# Side-chain changes in a nanobody designed against a Leisingera cupin protein

The target is a cupin domain-containing protein from Leisingera aquaemixtae, and the sequence used may cover just one domain of it. The binder is a 117-residue nanobody (VHH).

Target sequence: MPQQGCVEVQNDQFGKEHPWHQHDTDETIVVLNGQLLFYWEGGEAICKSGDVIELPRGVRHGSKASFGDVQYLISFANVDFAR

Starting nanobody: EVQLVESGGGLVQPGGSLRLSCVGSGRLTDNHVLGWYRQAPGQEPEFLARIFPLDVTIYADSVKGRFTISRDLAKSTVYLQMDYLKPEDTAVYYCNAIDIVTKTEAWGQGTQVTVSS

In silico complex, binder last:
Amino acid sequence: MPQQGCVEVQNDQFGKEHPWHQHDTDETIVVLNGQLLFYWEGGEAICKSGDVIELPRGVRHGSKASFGDVQYLISFANVDFAR
Amino acid sequence: EVQLVESGGGLVQPGGSLRLSCVGSGRLTDNHVLGWYRQAPGQEPEFLARIFPLDVTIYADSVKGRFTISRDLAKSTVYLQMDYLKPEDTAVYYCNAIDIVTKTEAWGQGTQVTVSS
Repeated sequence: MPQQGCVEVQNDQFGKEHPWHQHDTDETIVVLNGQLLFYWEGGEAICKSGDVIELPRGVRHGSKASFGDVQYLISFANVDFAR
Repeated sequence: EVQLVESGGGLVQPGGSLRLSCVGSGRLTDNHVLGWYRQAPGQEPEFLARIFPLDVTIYADSVKGRFTISRDLAKSTVYLQMDYLKPEDTAVYYCNAIDIVTKTEAWGQGTQVTVSS
């Protein structure tokens, strides 16, 4: 289980997919480099550098590095003191 | 490794403003994610605001529209401008820095903000 810090860095290679899942926490995703295909039950979007995805807890979603390598950050509201 | 020091806290009346500063002993860069949290007695820490590379900002709903995070990388400093302060804003305020290249995290020691008439 990854340690829950404030922010996780993701570097997904072209073709990498995190298929349909959901989380117990609210998350914000910030795309830094490349493009990320992000999909949810209501649709999908191509997210690029500077784009922000607000992801409420319980929303089923997935992502894919469909257009090449992509770097993005996952930001958590809660602070985890288990260090 | 960076060390963080907060300043600018103090006593202020309701409706007032304060600006908090957080200075990094090592250079803060556009590879840092910078943030502010607070903790009131007997409560869990609360996220307030975060500024990302590319100057992307996010805010907790409780402070949106009243607090503004900003940074001055030349001064190795992140700021929290707090306006329209309320008694429920009373807490110790902490800054945080995450280097996205090294994946290291630093926290300041905190600065007390008290909003009371």

The site is a largely hydrophobic face of β-strands with adjoining loops. At the start, the binder's CDR2 lies against target T28, V30, G50, L73 and S75, its CDR3 meets C6, V7, V9 and L73, and its framework covers A77, V79 and F81. Numbering is sequential along each chain and follows no antibody scheme.

All structures and outcomes come from a prediction model's assessment of the interface, and nothing is measured in the laboratory. Each trial changes the binder and is compared with the parent sequence, the best design up to that point.

## Trial 1: L54W

Binder L54, in CDR2, grazes target V31, L32, S49 and G50. With tryptophan in its place, the design ranks lower. The model cannot place this variant with confidence, so there are no new contacts to inspect. A rigid indole may be hard to accommodate at this edge of the site.

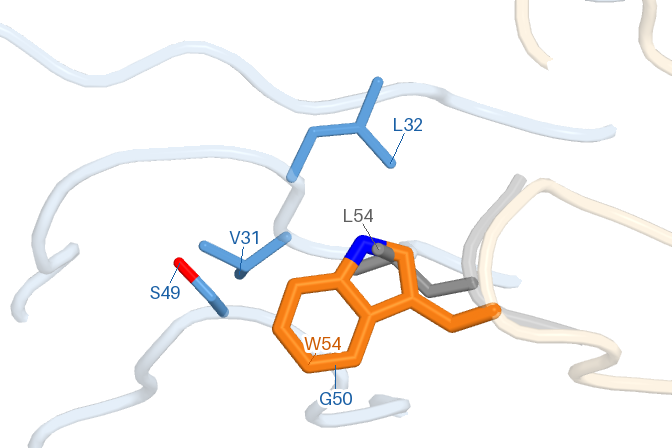
Binder L54W beside target V31, L32, S49 and G50, with the old side chain gray, the new one orange and target residues blue, as in all close-ups. Here and below, any dashes link polar atoms that lie close in one sampled model; the text counts only contacts that most of the models share.

## Trial 2: P53D and L54A

Binder P53 lightly touches target L32 and L73, and L54 brushes the neighboring edge. Replacing them with aspartate and alanine brings a large predicted loss. No reliable pose emerges. A carboxylate beside two leucines is a plausible liability, as is losing proline's restraint on the loop, but the alanine may also contribute.

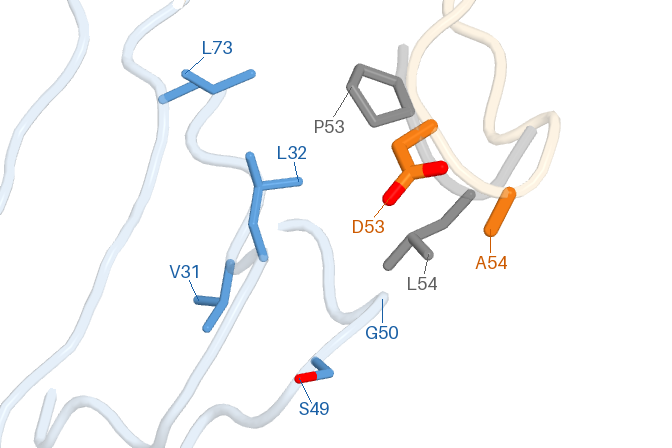
P53D and L54A, laid onto the parent's pose, with target V31, L32, S49, G50 and L73.

## Trial 3: I58L

Binder I58, in CDR2, rests against target T28. Its isomer leucine ranks about the same, and the change is not kept. L58 also rests on T28, which suggests that this contact is indifferent to where the side chain branches.

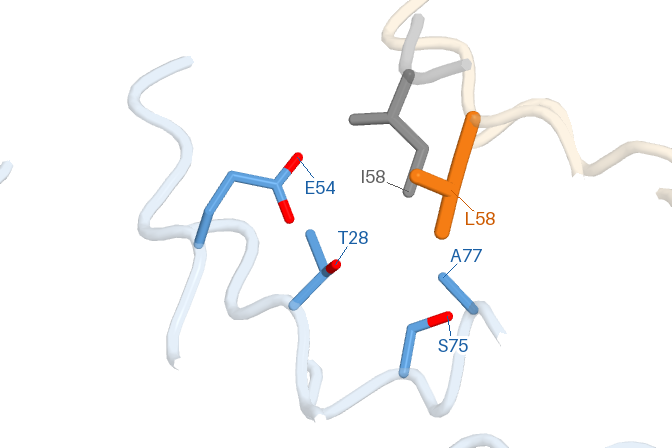
I58L with target T28, E54, S75 and A77.

## Trial 4: P53L

Here binder P53, with its marginal contact to target L32 and L73, alone becomes leucine. The calculation strongly disfavors the change and leaves the binding mode uncertain. Since leucine would match these hydrophobic neighbors chemically, the likely value of proline lies in its compact ring or in the shape it imposes on CDR2.

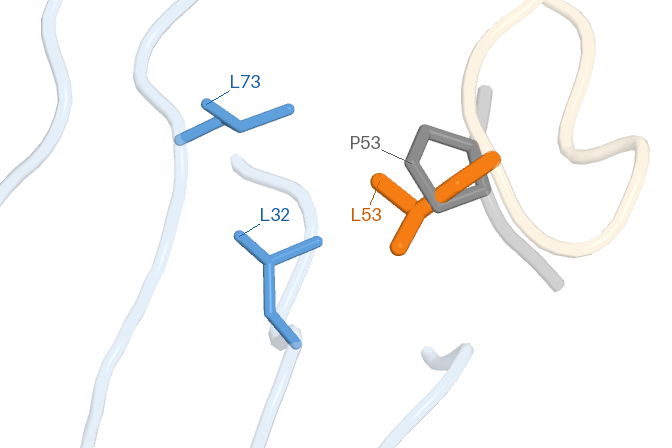
P53L next to target L32 and L73.

## Trial 5: F52A and P53Y

Binder F52 sits on target V30, L73 and S75. It is cut back to alanine, while P53, near target L32 and L73, becomes tyrosine. The variant ranks far lower and has no dependable pose. A tyrosine one position along apparently cannot make up for removing both the phenyl ring and the proline, though their separate costs are unknown.

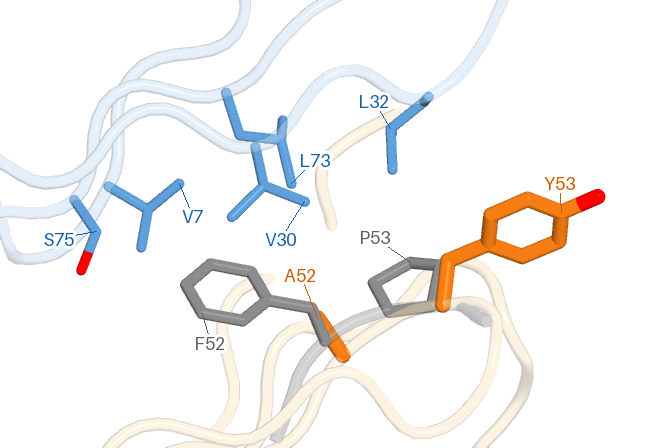
F52A and P53Y, superposed on the parent's pose, with target V7, V30, L32, L73 and S75.

## Trial 6: R50D

Binder R50, in CDR2, lies against target V7 and hydrogen-bonds to S75 and the backbone of F76. Reversing its charge with aspartate leaves the ranking essentially level, so the parent sequence stays.

D50 only skims target V7 and S75, and the nanobody shifts. Binder Y37 leaves target V79 for G5 and a hydrogen bond to the C6 backbone, and binder Q39 bonds to the backbone of target M1. Binder P45 loses target F81, and binder F52 loses S75. The new contacts may offset the old ones, so an unchanged rank need not mean an unchanged interface.

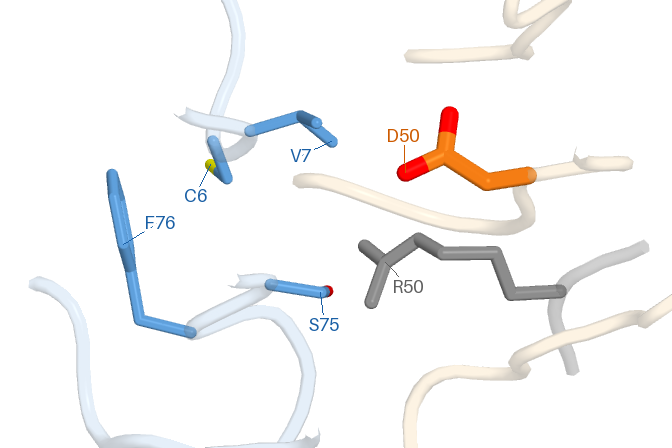
R50D with target C6, V7, S75 and F76.

## Trial 7: L54V and E105G

Binder L54, loosely touching target V31, L32, S49 and G50, becomes valine, and CDR3 residue E105, just reaching target C6, becomes glycine. The calculation shows no clear preference, and neither change is carried forward. V54 settles on target L32 and G50, G105 has no lasting contact, and binder K103 picks up target V9. The added packing is either of little value or balanced by the glycine.

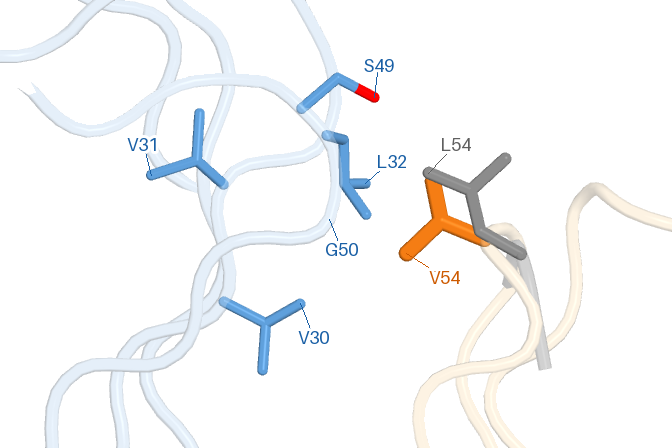
L54V with target V30, V31, L32, S49 and G50.

## Trial 8: P53N and E105Y

Asparagine replaces binder P53 and tyrosine replaces E105, which make only faint contact with target L32 and L73 and with C6, respectively. The result is a large predicted loss, without a trustworthy pose. Every variant lacking P53 so far ranks far lower, so that change could be enough, and the tyrosine cannot be judged separately.

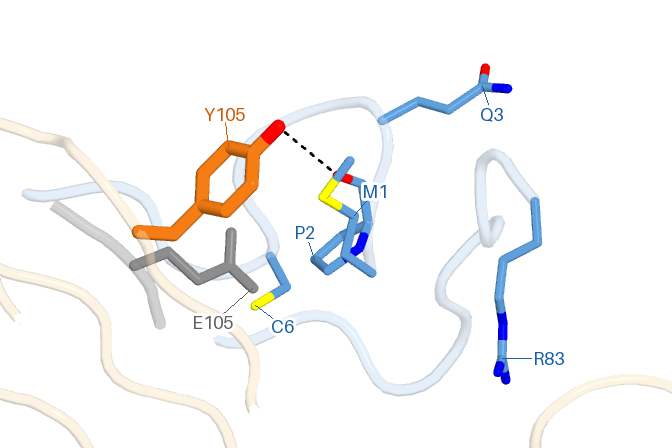
E105Y with target M1, P2, Q3, C6 and R83.

## Trial 9: V33S and L54H

Binder V33, in CDR1, contacts target V7 and is changed to serine. Binder L54, at the fringe of target V31, L32, S49 and G50, is changed to histidine. This pair is strongly disfavored, and the model finds no convincing placement. Serine gives up a hydrophobic contact, while histidine, like tryptophan, puts a rigid ring at position 54. Either could be responsible.

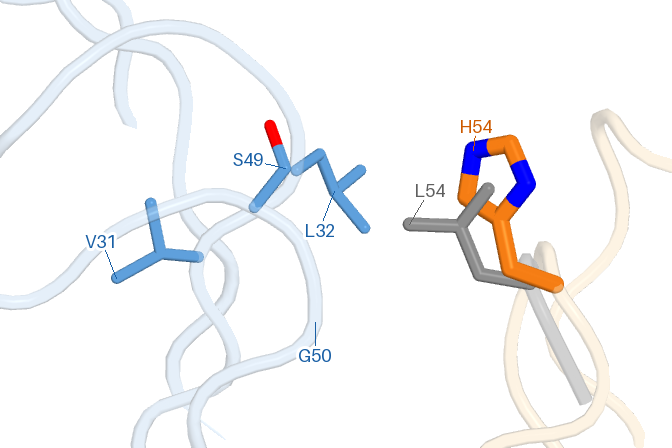
L54H, laid onto the parent's pose, with target V31, L32, S49 and G50.

## Trial 10: L54K

Lysine replaces binder L54, which makes only glancing contact with target V31, L32, S49 and G50. The design ranks higher and becomes the parent sequence.

K54 hydrogen-bonds to target N33, S49 and the backbone of L32. Elsewhere, binder Y37 bonds to the backbone of target F76, binder R50 reaches target C6, and binder K103 reaches target V9. This edge evidently offers polar partners that leucine and valine cannot use. A flexible chain ending in an amine can probably reach them more easily than the ring of tryptophan or histidine.

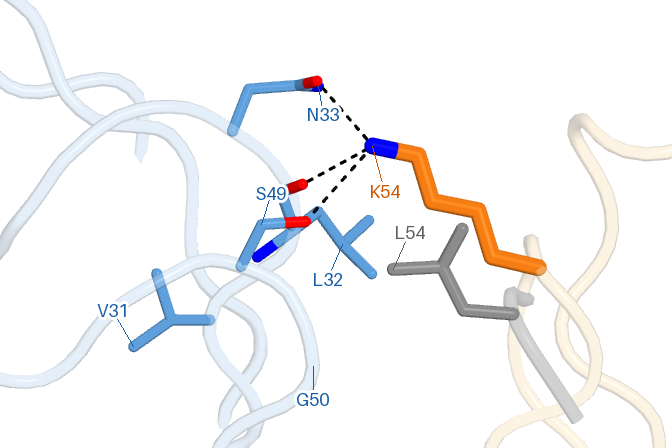
L54K with target V31, L32, N33, S49 and G50.

## Trial 11: I98W and I100A

In the binder's CDR3, I98 covers target C6 and V7, and I100 covers target V9 and L73. They become tryptophan and alanine, and the ranking falls sharply. W98 lies on target V7 and V9, whereas A100 keeps no regular contact. Binder V33 gains contact with target V7, but binder Y37 loses C6. Uncovering L73 may be costly, or the indole may crowd the interface.

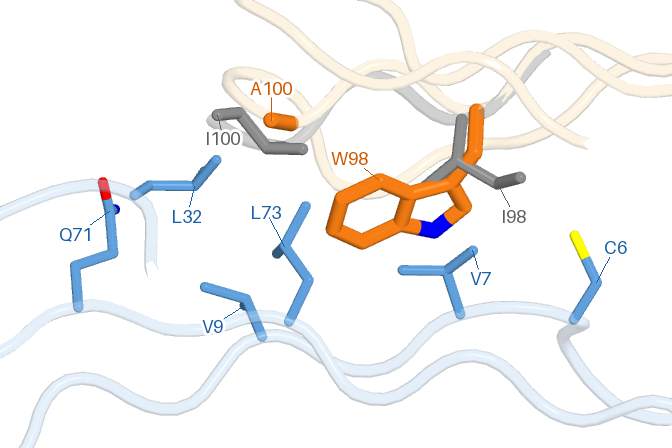
I98W and I100A with target C6, V7, V9, L32, Q71 and L73.

## Trial 12: R50Y and F52M

Binder R50 now touches target C6 and V7 and hydrogen-bonds to S75, while binder F52 covers target V30, L73 and S75. Tyrosine and methionine at these positions give a large predicted loss.

Y50 retains only target V7, and M52 retains V30 and L73, so neither engages S75. The pose moves, binder Y37 loses target V79 and its bond to the F76 backbone, and binder Q39 loses target F81. Unlike with R50D, no new contacts appear elsewhere, which may explain the difference.

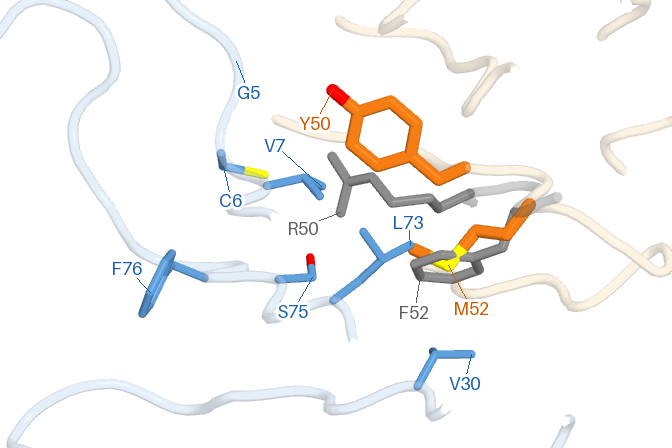
R50Y and F52M with target G5, C6, V7, V30, L73, S75 and F76.

## Trial 13: R50K and I100W

Binder R50, which contacts target C6, V7 and S75, becomes lysine, and binder I100, on target V9 and L73, becomes tryptophan. The design ranks far below the parent sequence, and its pose is unresolved. As position 50 tolerates even aspartate in an earlier parent, an oversized indole at 100 is a reasonable suspect, although this trial does not isolate it.

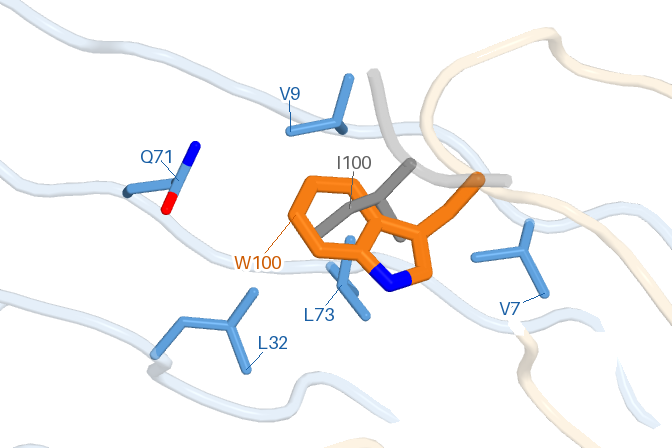
I100W with target V7, V9, L32, Q71 and L73.

## Trial 14: F52Y

This change adds just a hydroxyl to binder F52, the ring on target V30, L73 and S75. The calculation disfavors it by a wide margin. Y52 still contacts target V30 and L73 and now hydrogen-bonds to S75, but binder Y37 loses its bond to the target F76 backbone and binder R50 loses target C6. These small differences do not fully explain the drop. The hydroxyl may disturb a close hydrophobic fit.

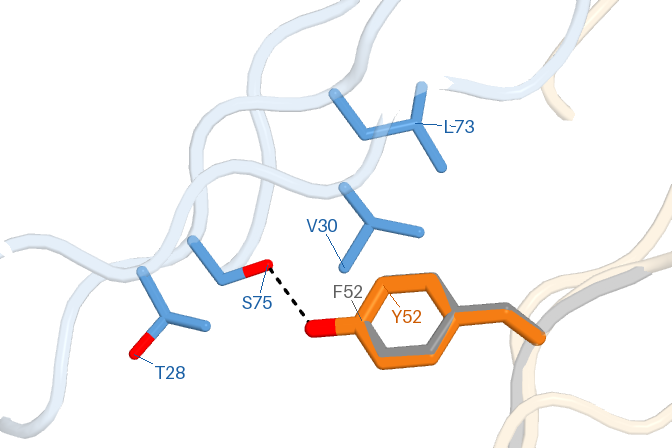
F52Y with target T28, V30, L73 and S75.

## Trial 15: K103Q

Binder K103, in CDR3, leans on target V9. Glutamine makes no appreciable difference to the ranking and is not adopted. Q103 keeps the V9 contact, while binder P45 loses target V79. The contact probably relies on the methylene groups both side chains share, with little role for the charge.

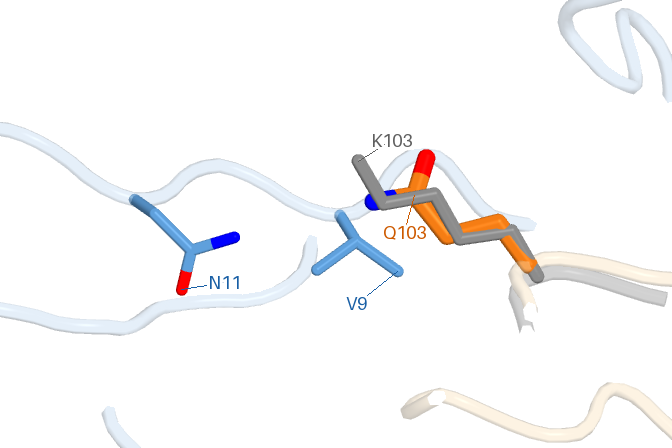
K103Q with target V9 and N11.

## Trial 16: I100E

Glutamate replaces binder I100, which lies against target V9 and L73. A large predicted loss follows, and the model no longer settles on a pose. A carboxylate here would probably have to shed water against hydrophobic side chains that offer nothing in return.

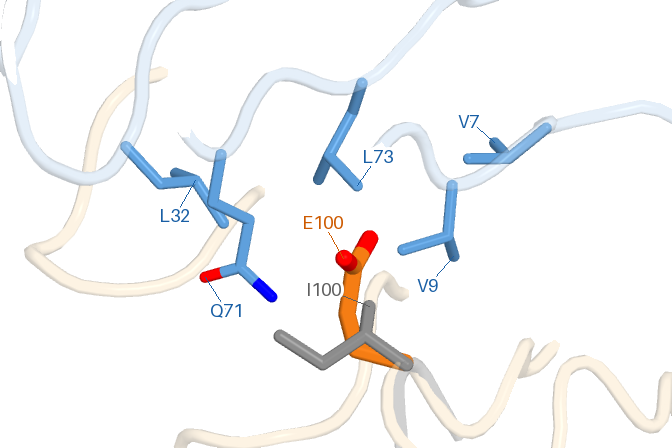
I100E, superposed on the parent's pose, with target V7, V9, L32, Q71 and L73.

## Trial 17: F52W

Binder F52, over target V30, L73 and S75, is enlarged to tryptophan. The variant ranks much lower and cannot be positioned reliably. Together with F52Y, this suggests a space that fits a phenyl ring with little room for added bulk or polarity.

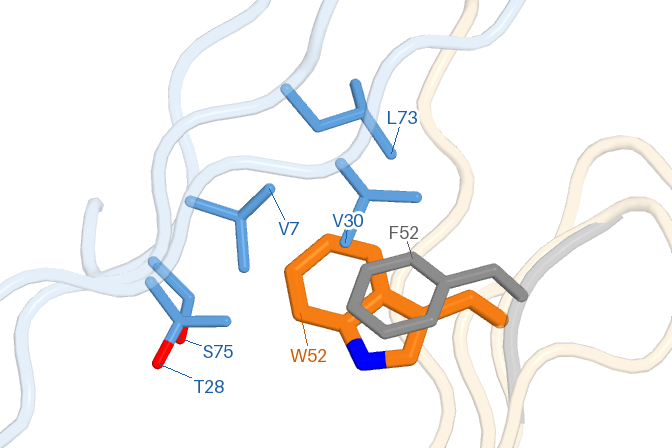
F52W with target V7, T28, V30, L73 and S75.

## Trial 18: I98V and I100Y

Binder I98, on target C6 and V7, is shortened to valine, and binder I100, on target V9 and L73, becomes tyrosine. The pair gives a predicted gain, and both changes enter the parent sequence.

V98 keeps target V7, while Y100 spans V9, L32 and L73. Binder Y37 trades target C6 for A77, which it both contacts and hydrogen-bonds through the backbone. Binder V33 gains target V7, and binder K103 loses V9. Tyrosine may cover this hydrophobic patch more fully than isoleucine without the width of tryptophan, but the smaller residue at 98 may share the credit.

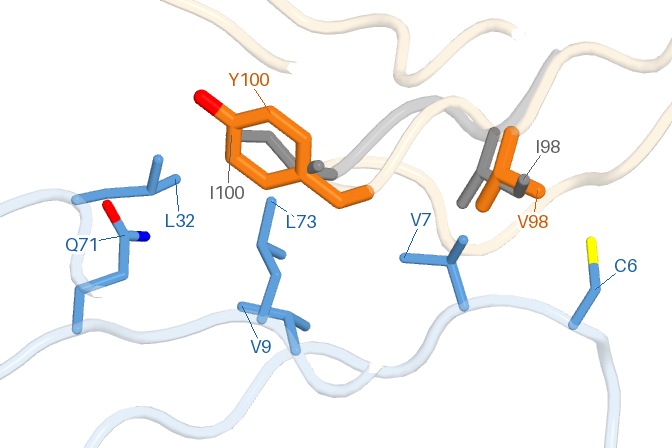
I98V and I100Y with target C6, V7, V9, L32, Q71 and L73.

## Trial 19: D99N and E105F

Binder D99 has no persistent target contact, and binder E105 hydrogen-bonds to the backbone of target C6 in this parent. They become asparagine and phenylalanine. The calculation favors the pair, and both are kept.

N99 also stays clear of the target, while F105 lies along target Q3, Q4 and G5. Binder N96 gains a hydrogen bond to the target G5 backbone, binder V98 reaches G5, and binder W107 reaches target P2, although binder R50 loses C6. The phenyl ring may give the target's N-terminal segment a surface to settle on. The pair also removes two negative charges facing a target that is acidic overall, so D99N may contribute too.

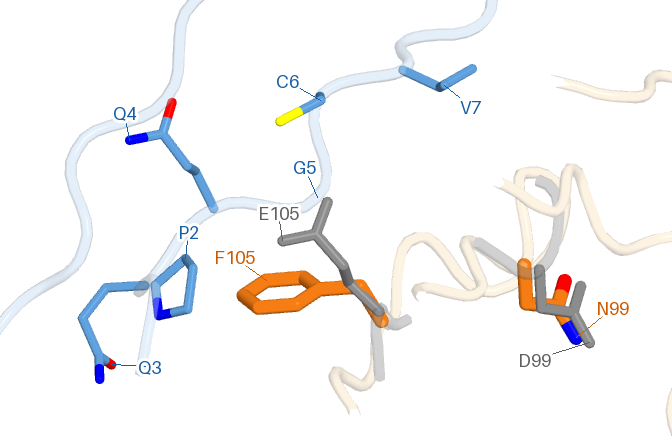
D99N and E105F with target P2, Q3, Q4, G5, C6 and V7.

## The resulting design

The best design overall carries L54K, I98V, D99N, I100Y and E105F. It ranks far higher than the starting nanobody, and its interface is predicted with confidence.

Final sequence: EVQLVESGGGLVQPGGSLRLSCVGSGRLTDNHVLGWYRQAPGQEPEFLARIFPKDVTIYADSVKGRFTISRDLAKSTVYLQMDYLKPEDTAVYYCNAVNYVTKTFAWGQGTQVTVSS

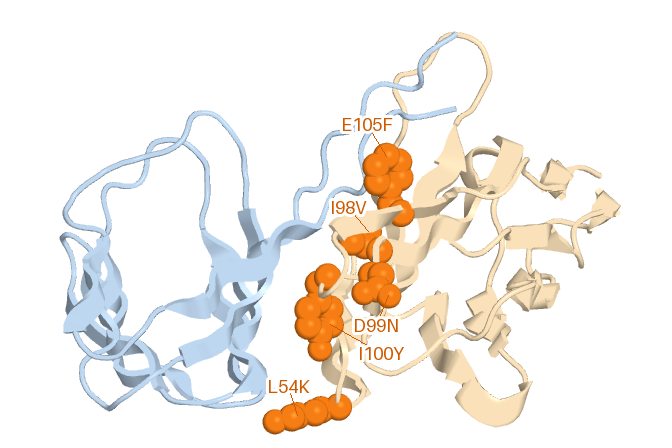
The whole final complex, with the target pale blue, the binder pale orange and side chains that differ from the start as orange spheres.

## What the predictions favor against this target

The predictions favor close hydrophobic cover of the target's strands. In the binder's CDR2, this means phenylalanine at 52, over target V30, L73 and S75, followed by proline at 53. In CDR3, tyrosine at 100 over target V9, L32 and L73 is favored together with valine at 98, near V7.

At the polar edge by target S49 and the L32 backbone, binder position 54 does best with a flexible hydrogen-bond donor, lysine. Along the target's N-terminal loop, phenylalanine at 105 is favored together with asparagine at 99. Binder framework residues Y37, P45, F47, Y94 and W107 cover the target's terminal loops, though none is varied here. Binder R50 hydrogen-bonds to target S75 and the F76 backbone, yet aspartate ranks similarly in a shifted pose. Binder positions 58 and 103 accept leucine and glutamine, respectively.

The calculations argue against replacing binder P53, adding a hydroxyl or a larger ring at 52, and placing tryptophan at 54 or glutamate at 100. Alanine or methionine at 52, alanine or tryptophan at 100, tryptophan at 98, serine at 33 and histidine at 54 appear only in strongly disfavored pairs, so the evidence against each is less direct.